Side-chain replacements in an antibody Fv modelled against a NUMOD4 domain protein

The target is a NUMOD4 domain-containing protein from Peribacillus, and the sequence used here may represent a single domain of it. The binder is an antibody Fv with a heavy chain (HC) and a light chain (LC), each numbered sequentially. All structures and effects on binding are computed, so they are plausible estimates rather than measurements.

Target sequence: MRENREEKWYPITGYDQKCDISNFGRVRELRGSSYIDITHVQNAGKSYVYLSKDGKNMLKNIAPLQKRFIKEGE

Starting design: VH: QVQLQESGPGLVKPSETLSLTCTVSGGSISGYSWSWIRQPPGKGLEWIGYIYYSGSTNYNPSLKSRVTISVDTAKNQFSLNLNSVTAADTAVYYCARGRPVKTNNGNRIGGMDVWGQGTPVTVSS VL: DIVMTQSPLSLPVTPGEPASMSCRSSQSLQNSNYILYLDWYLQKPGQSPQLLIYLGLFQASGVSDRFSGSGSGTNFTLKISRVEAEDVGVYYCMQSRGSSLTFGPGTKVDIK

Predicted starting complex, target first:
Amino acid sequence: MRENREEKWYPITGYDQKCDISNFGRVRELRGSSYIDITHVQNAGKSYVYLSKDGKNMLKNIAPLQKRFIKEGE
Amino acid sequence: QVQLQESGPGLVKPSETLSLTCTVSGGSISGYSWSWIRQPPGKGLEWIGYIYYSGSTNYNPSLKSRVTISVDTAKNQFSLNLNSVTAADTAVYYCARGRPVKTNNGNRIGGMDVWGQGTPVTVSS
Amino acid sequence: DIVMTQSPLSLPVTPGEPASMSCRSSQSLQNSNYILYLDWYLQKPGQSPQLLIYLGLFQASGVSDRFSGSGSGTNFTLKISRVEAEDVGVYYCMQSRGSSLTFGPGTKVDIK
């Protein structure tokens, strides 16, 4: 019997946006009272999102971003 | 190794139609967008329009009334017709491929990644 | 219509040194997901243009790591970390956010 994994959200800090990343690799931004999914862009077999820091847009690879902000065993 | 080559007449008379063909070799037309771009002597680049491989077009509004871009998948070619030409249409004409970029919200065009050599066209009586 | 401007129009460079050039748009090229609809092309003397950077920040295939893009909103920069003699040519930015595609006027890069 397979265990179903629930999606859990973890805040991303240090960027201009109020964003969360999930254990499924999704990124969302809080805008007003609603969350907006942030588009992933594929490059060379890796997934990226654009985040802004100090008014500059930056590419962030999803896998390192998950590792940084998601606590293991949660 | 996708290569693009423009072909067509280098001299066109005013009021006539400029017709160019871009032949695609080493790859397929399917799955890409295909652009025409021109460069008047000593000037910058001007986008003319593109066609999706499925037949959808998008044209520069300043040229839209005179431009038709078409695709022939059987010949692996796409074409430009520019009607009612004047001396202002004298330029080097390039064809180019628009590269798809995958996203989780569909594909995006990630620039024109392959260009033809360019073909000079002069409009003169 | 989105108007594109570039500065400087002429950029003399010294091999081995860094170089930088700017592109501006009359409207934001950034969408709600912060994607930048801005490409950079190089046209070397006597050649067709070649893609360097797409979507503001991604390096095109086969392009040297010496080239990098940056920016947000309406302001964009292309940097060359160490200029080489083969970098001579005209650099164009192009917006792809609007319904039509628009090139900037170009920055001509020459060896001093």

The site consists largely of target strand residues, among them Val41, Gln42, Asn43, Tyr48, Tyr50 and Lys56 to Leu59, together with loop residues such as Ile38, Thr39 and His40. Binder residues always carry the label HC or LC, and unlabelled residues belong to the target. Each design is made from, and compared with, the best so far, called the baseline.

Under the replacement of LC leucine 55 to isoleucine, predicted affinity moves downward. LC Leu55, in CDR-L2, hydrogen-bonds to Tyr50 through its backbone, whereas the variant has no reliable placement on the target. Isoleucine branches next to the backbone, which may disturb the conformation that presents this bond.

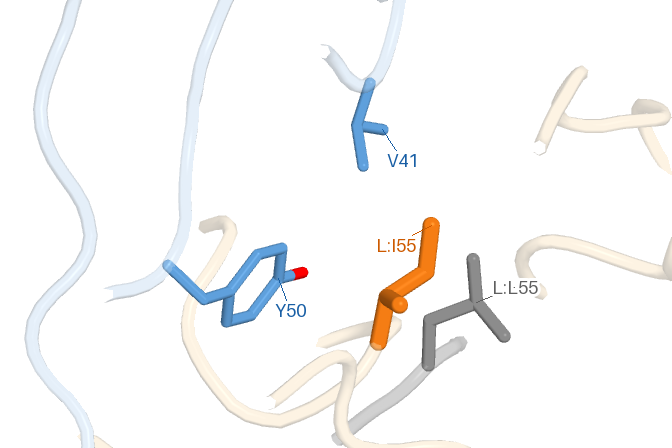
LC leucine 55 to isoleucine near Val41 and Tyr50, with the old side chain gray, the new one orange and target residues blue. In every panel, a dashed line is a polar contact in that particular model; the description keeps to bonds found in a majority of the models.

With LC leucine 57 to isoleucine, modelled binding weakens. This CDR-L2 leucine rests against Tyr50, Asn57, Met58 and Leu59, and its isomer leaves the binding mode uncertain. Since the two are similarly hydrophobic, shape is the likely difference.

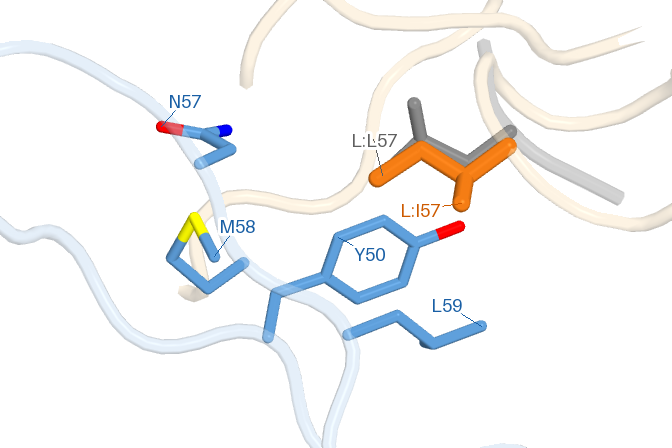
LC leucine 57 to isoleucine, with Tyr50, Asn57, Met58 and Leu59.

For the variant combining LC leucine 36 to arginine and LC leucine 57 to methionine, we would expect binding to be far weaker than the baseline's. Both leucines touch Tyr50 and Asn57, the first from CDR-L1, and no dependable complex emerges without them. A charge beside the aromatic ring or a more flexible side chain could be responsible, but their effects cannot be separated.

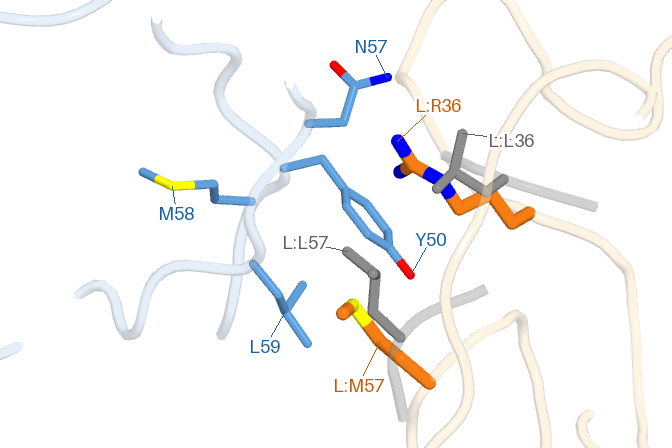
LC leucine 36 to arginine and LC leucine 57 to methionine, with Tyr50, Asn57, Met58 and Leu59.

Under LC leucine 36 to tyrosine, computed affinity falls. The tyrosine touches and hydrogen-bonds to Asn57 but gives up the leucine's contact with Tyr50. Nearby, LC Asn33 stops packing against Thr39, and LC Tyr34 loses its Tyr50 contact and its backbone bond to Asn57. The larger ring seems to gain its bond by unsettling the loop.

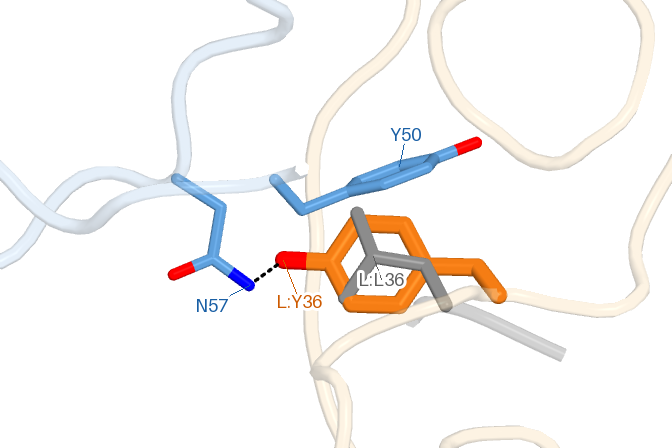
LC leucine 36 to tyrosine, with Tyr50 and Asn57.

With HC asparagine 104 to serine and LC tyrosine 54 to phenylalanine together, predicted binding improves. In CDR-H3, the serine keeps the hydrogen bonds to the His40 backbone while shedding the asparagine's packing against Thr39 and His40, and HC Asn105 now settles against Thr39. In the framework, the phenylalanine lacks the hydroxyl that bonded to Asn43 and only grazes that residue. The contacts do not readily explain the gain, and neither replacement can be credited alone. Both enter the baseline.

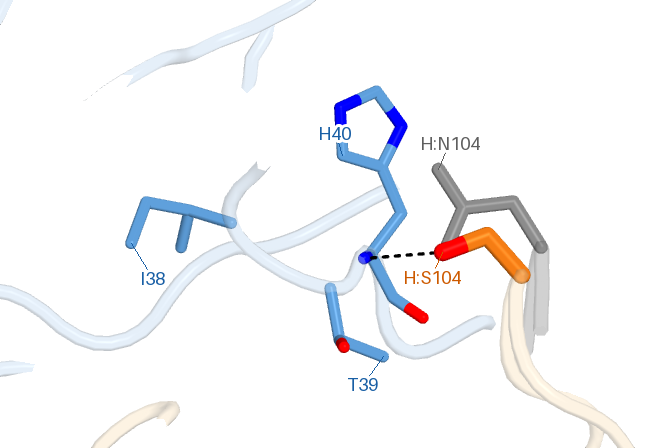
HC asparagine 104 to serine, with Ile38, Thr39 and His40.

For LC leucine 36 to tyrosine on this new baseline, we would expect much weaker binding. The leucine here lies against Asn57, while the tyrosine variant cannot be positioned with confidence. This again suggests too little room for a ring.

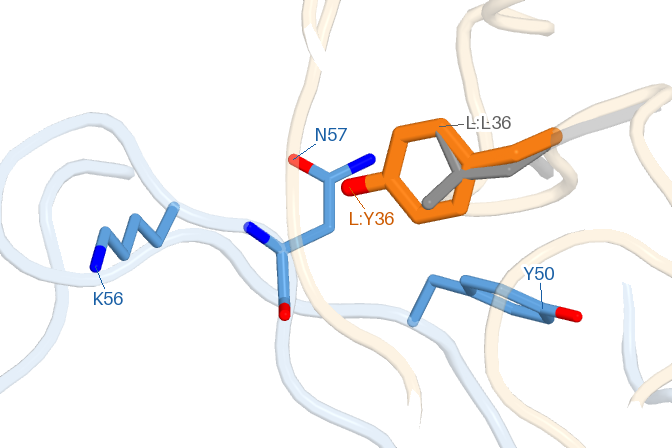
LC leucine 36 to tyrosine, laid onto the earlier design's pose, with Tyr50, Lys56 and Asn57.

Under LC leucine 57 to arginine, predicted affinity drops sharply. The leucine's fit against Tyr50 and Asn57 to Leu59 gives way to an unresolved binding mode. A long, charged side chain is probably ill suited to this largely nonpolar patch.

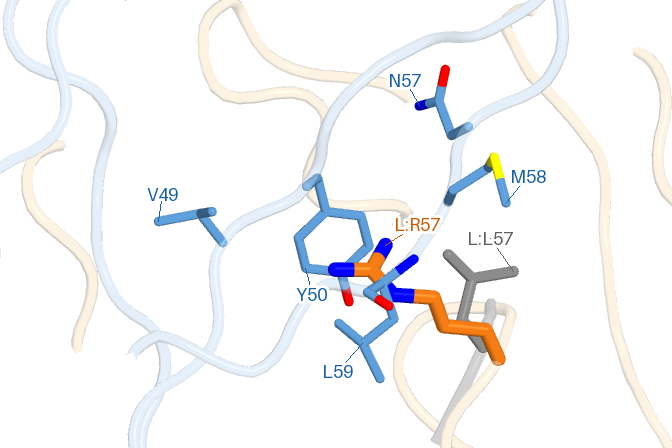
LC leucine 57 to arginine, laid onto the earlier design's pose, with Val49, Tyr50, Asn57, Met58 and Leu59.

With LC leucine 55 to valine, modelled binding weakens. The backbone bond to Tyr50 survives, but HC Thr103 loses contact with Val41 and HC Asn105 with Thr39. Valine branches early, as isoleucine does, so the leucine's shape may indirectly help to seat CDR-H3.

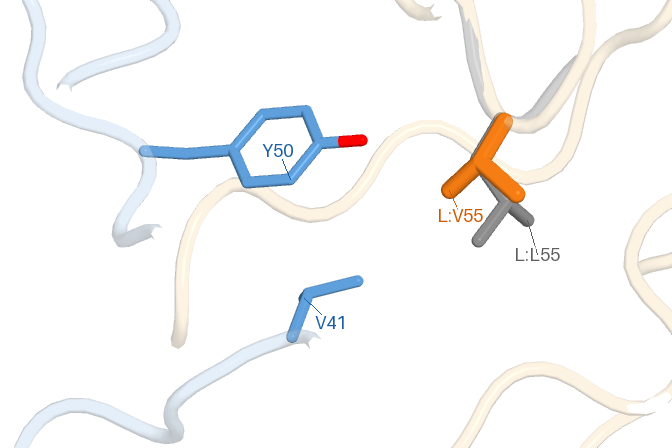
LC leucine 55 to valine, with Val41 and Tyr50.

For the LC isoleucine 35 to serine variant, expected binding is far below the baseline's. The CDR-L1 isoleucine spans Thr39, Val41 and Tyr50, and with serine no trustworthy pose remains. A small polar group presumably cannot cover that surface.

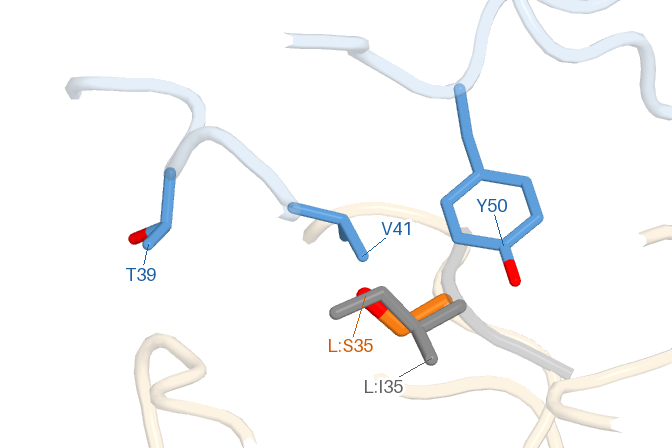
LC isoleucine 35 to serine, with Thr39, Val41 and Tyr50.

Under LC phenylalanine 58 to threonine, computed affinity moves steeply downward. The CDR-L2 ring lies against Val41, Asn43, Tyr48, Tyr50 and Leu59, whereas the variant's placement is doubtful. Threonine probably lacks the reach and flat hydrophobic face that this patch accommodates.

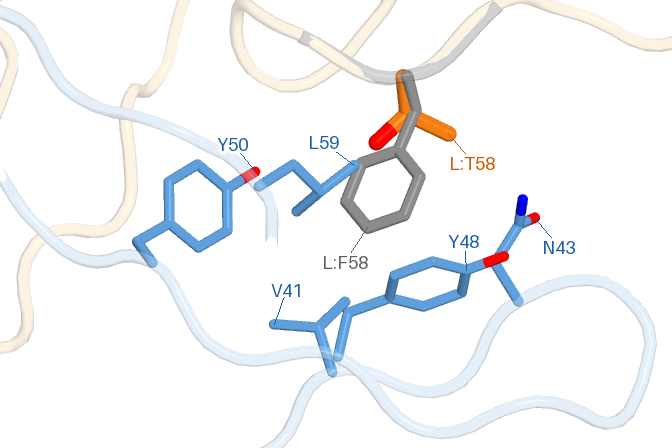
LC phenylalanine 58 to threonine, laid onto the earlier design's pose, with Val41, Asn43, Tyr48, Tyr50 and Leu59.

With LC glycine 56 to alanine, predicted binding improves. Neither residue touches the target consistently, so contacts offer no explanation. Alanine restricts the backbone more than glycine and may steady CDR-L2 between its two leucines. The replacement is carried forward.

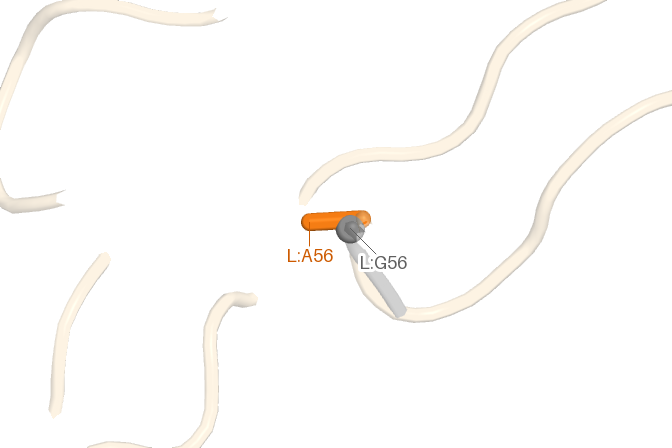
LC glycine 56 to alanine, with no target residue close enough to be drawn.

For the variant with LC leucine 36 to isoleucine and LC phenylalanine 54 to glutamate, we would expect much weaker binding than the baseline's. The leucine meets Tyr50 and Asn57 and the phenylalanine brushes Asn43, but the variant yields no credible arrangement. Altered branching, the new negative charge, or both may be the cause.

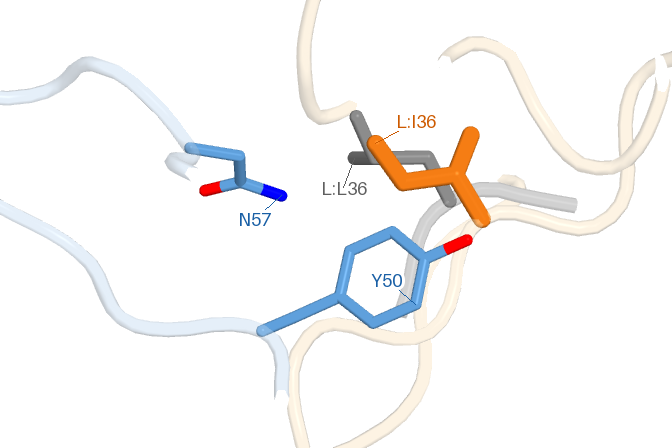
LC leucine 36 to isoleucine, with Tyr50 and Asn57.

Under LC leucine 57 to isoleucine on the present baseline, predicted affinity falls markedly. This time the complex can be inspected: isoleucine retains Tyr50 and Leu59 but no longer meets Met58. Leucine's more distant branch point seems to fit this stretch of strand better.

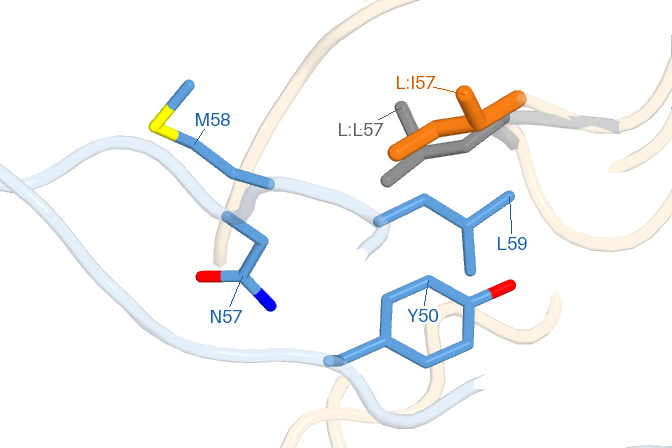
LC leucine 57 to isoleucine, with Tyr50, Asn57, Met58 and Leu59.

With LC asparagine 33 to serine, modelled binding strengthens. Like asparagine, this CDR-L1 serine sits against Ile38 and Thr39 and hydrogen-bonds to both the backbone and side chain of Thr39. HC Thr103, meanwhile, loses its Thr39 contact. The contacts leave the gain unexplained, although a shorter side chain may form the same bonds with less strain. This design becomes the baseline.

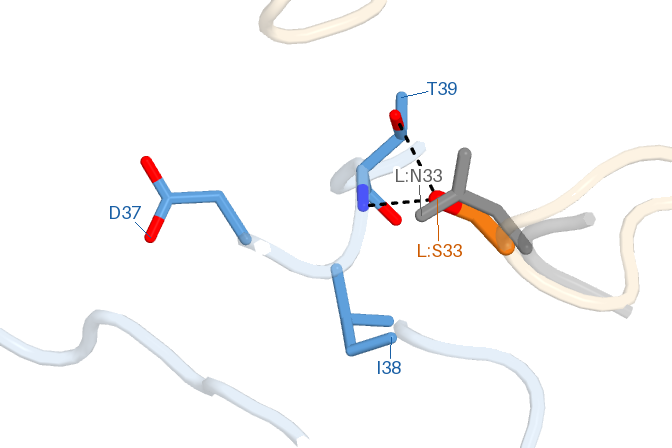
LC asparagine 33 to serine, with Asp37, Ile38 and Thr39.

For the variant pairing LC phenylalanine 54 to isoleucine with LC leucine 57 to valine, we would expect far weaker binding. LC Ile54 loses the faint touch on Asn43, and LC Val57 reaches only Tyr50. LC Tyr34 and LC Leu36 each lose an interaction with Asn57, and LC Phe58 parts from Tyr50. New contacts, from HC Thr103 to Thr39 and a hydrogen bond from LC Tyr34 to Arg31, apparently do not compensate. The shortened side chain is a plausible cause, but it is not isolated.

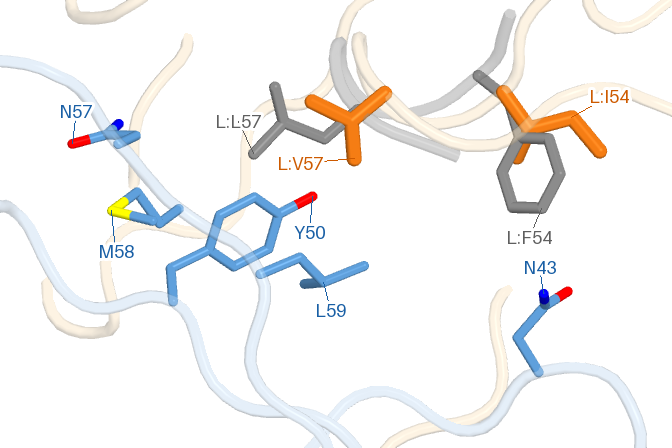
LC phenylalanine 54 to isoleucine and LC leucine 57 to valine, with Asn43, Tyr50, Asn57, Met58 and Leu59.

Under LC leucine 57 to glycine, computed affinity declines greatly. A backbone hydrogen bond to Tyr50 takes the place of all the leucine's packing, and both LC Ile35 and LC Phe58 lose Tyr50. The leucine thus appears to support the surrounding hydrophobic cluster.

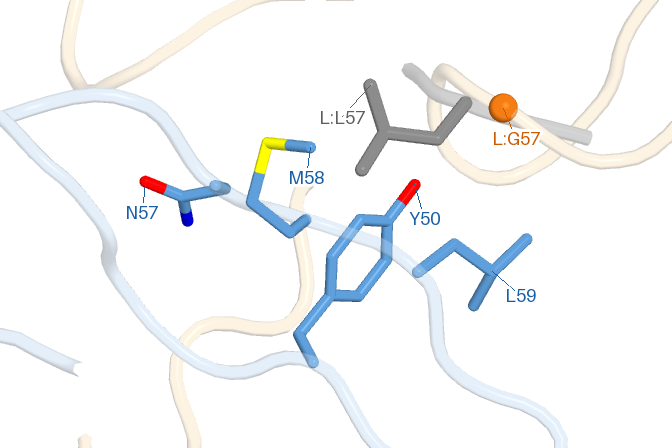
LC leucine 57 to glycine, with Tyr50, Asn57, Met58 and Leu59.

With HC asparagine 105 to lysine, predicted binding holds about steady. The asparagine only skims Thr39, while the longer lysine leans against it. This added CDR-H3 contact seems to matter little, and the baseline is unchanged.

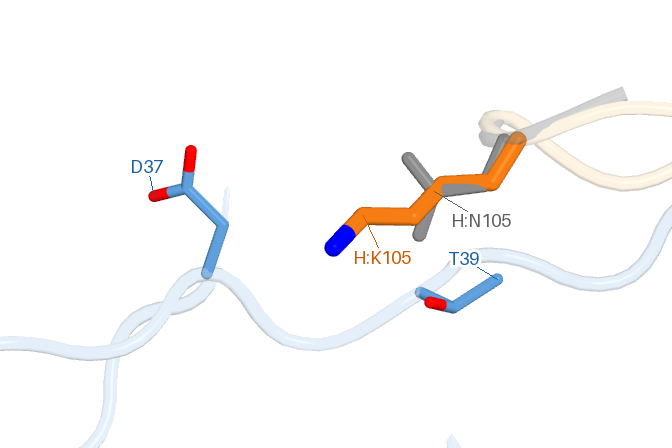
HC asparagine 105 to lysine, with Asp37 and Thr39.

The best design overall carries HC Ser104, LC Ser33, LC Phe54 and LC Ala56. Its interface is modelled with confidence, and it is predicted to bind far better than the starting design.

Final design: VH: QVQLQESGPGLVKPSETLSLTCTVSGGSISGYSWSWIRQPPGKGLEWIGYIYYSGSTNYNPSLKSRVTISVDTAKNQFSLNLNSVTAADTAVYYCARGRPVKTSNGNRIGGMDVWGQGTPVTVSS VL: DIVMTQSPLSLPVTPGEPASMSCRSSQSLQNSSYILYLDWYLQKPGQSPQLLIFLALFQASGVSDRFSGSGSGTNFTLKISRVEAEDVGVYYCMQSRGSSLTFGPGTKVDIK

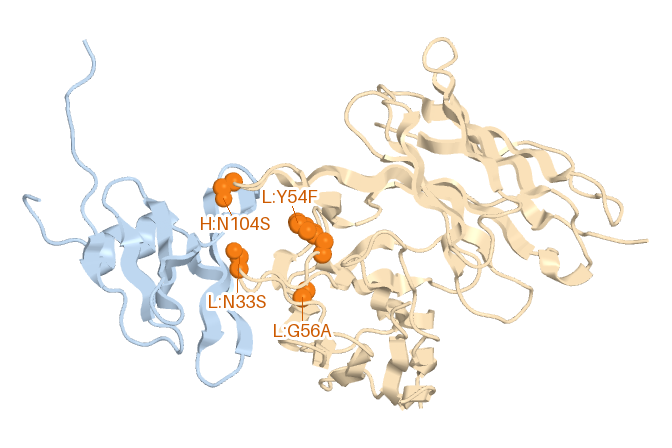
The final complex, with the target pale blue, the binder pale orange and the side chains that differ from the start as orange spheres.

The predictions favor a closely fitted hydrophobic cluster around Tyr50: isoleucine at LC 35, leucines at LC 36 and LC 57, and phenylalanine at LC 58, with leucine retained at LC 55. Around it, the preferred design holds hydrogen bonds from LC Ser33 to Thr39, LC Tyr34 to Glu29 and Asn57, HC Ser104 to His40, and the HC Lys102 backbone to Gln42. Small polar side chains appear sufficient at LC 33 and HC 104, alanine is preferred to glycine at LC 56, and phenylalanine is accepted at LC 54, where the hydroxyl bond to Asn43 seems dispensable. The predictions argue against shrinking LC 35, 57 or 58, placing tyrosine at LC 36 or arginine at LC 57, and using side chains that branch next to the backbone at LC 55 or 57.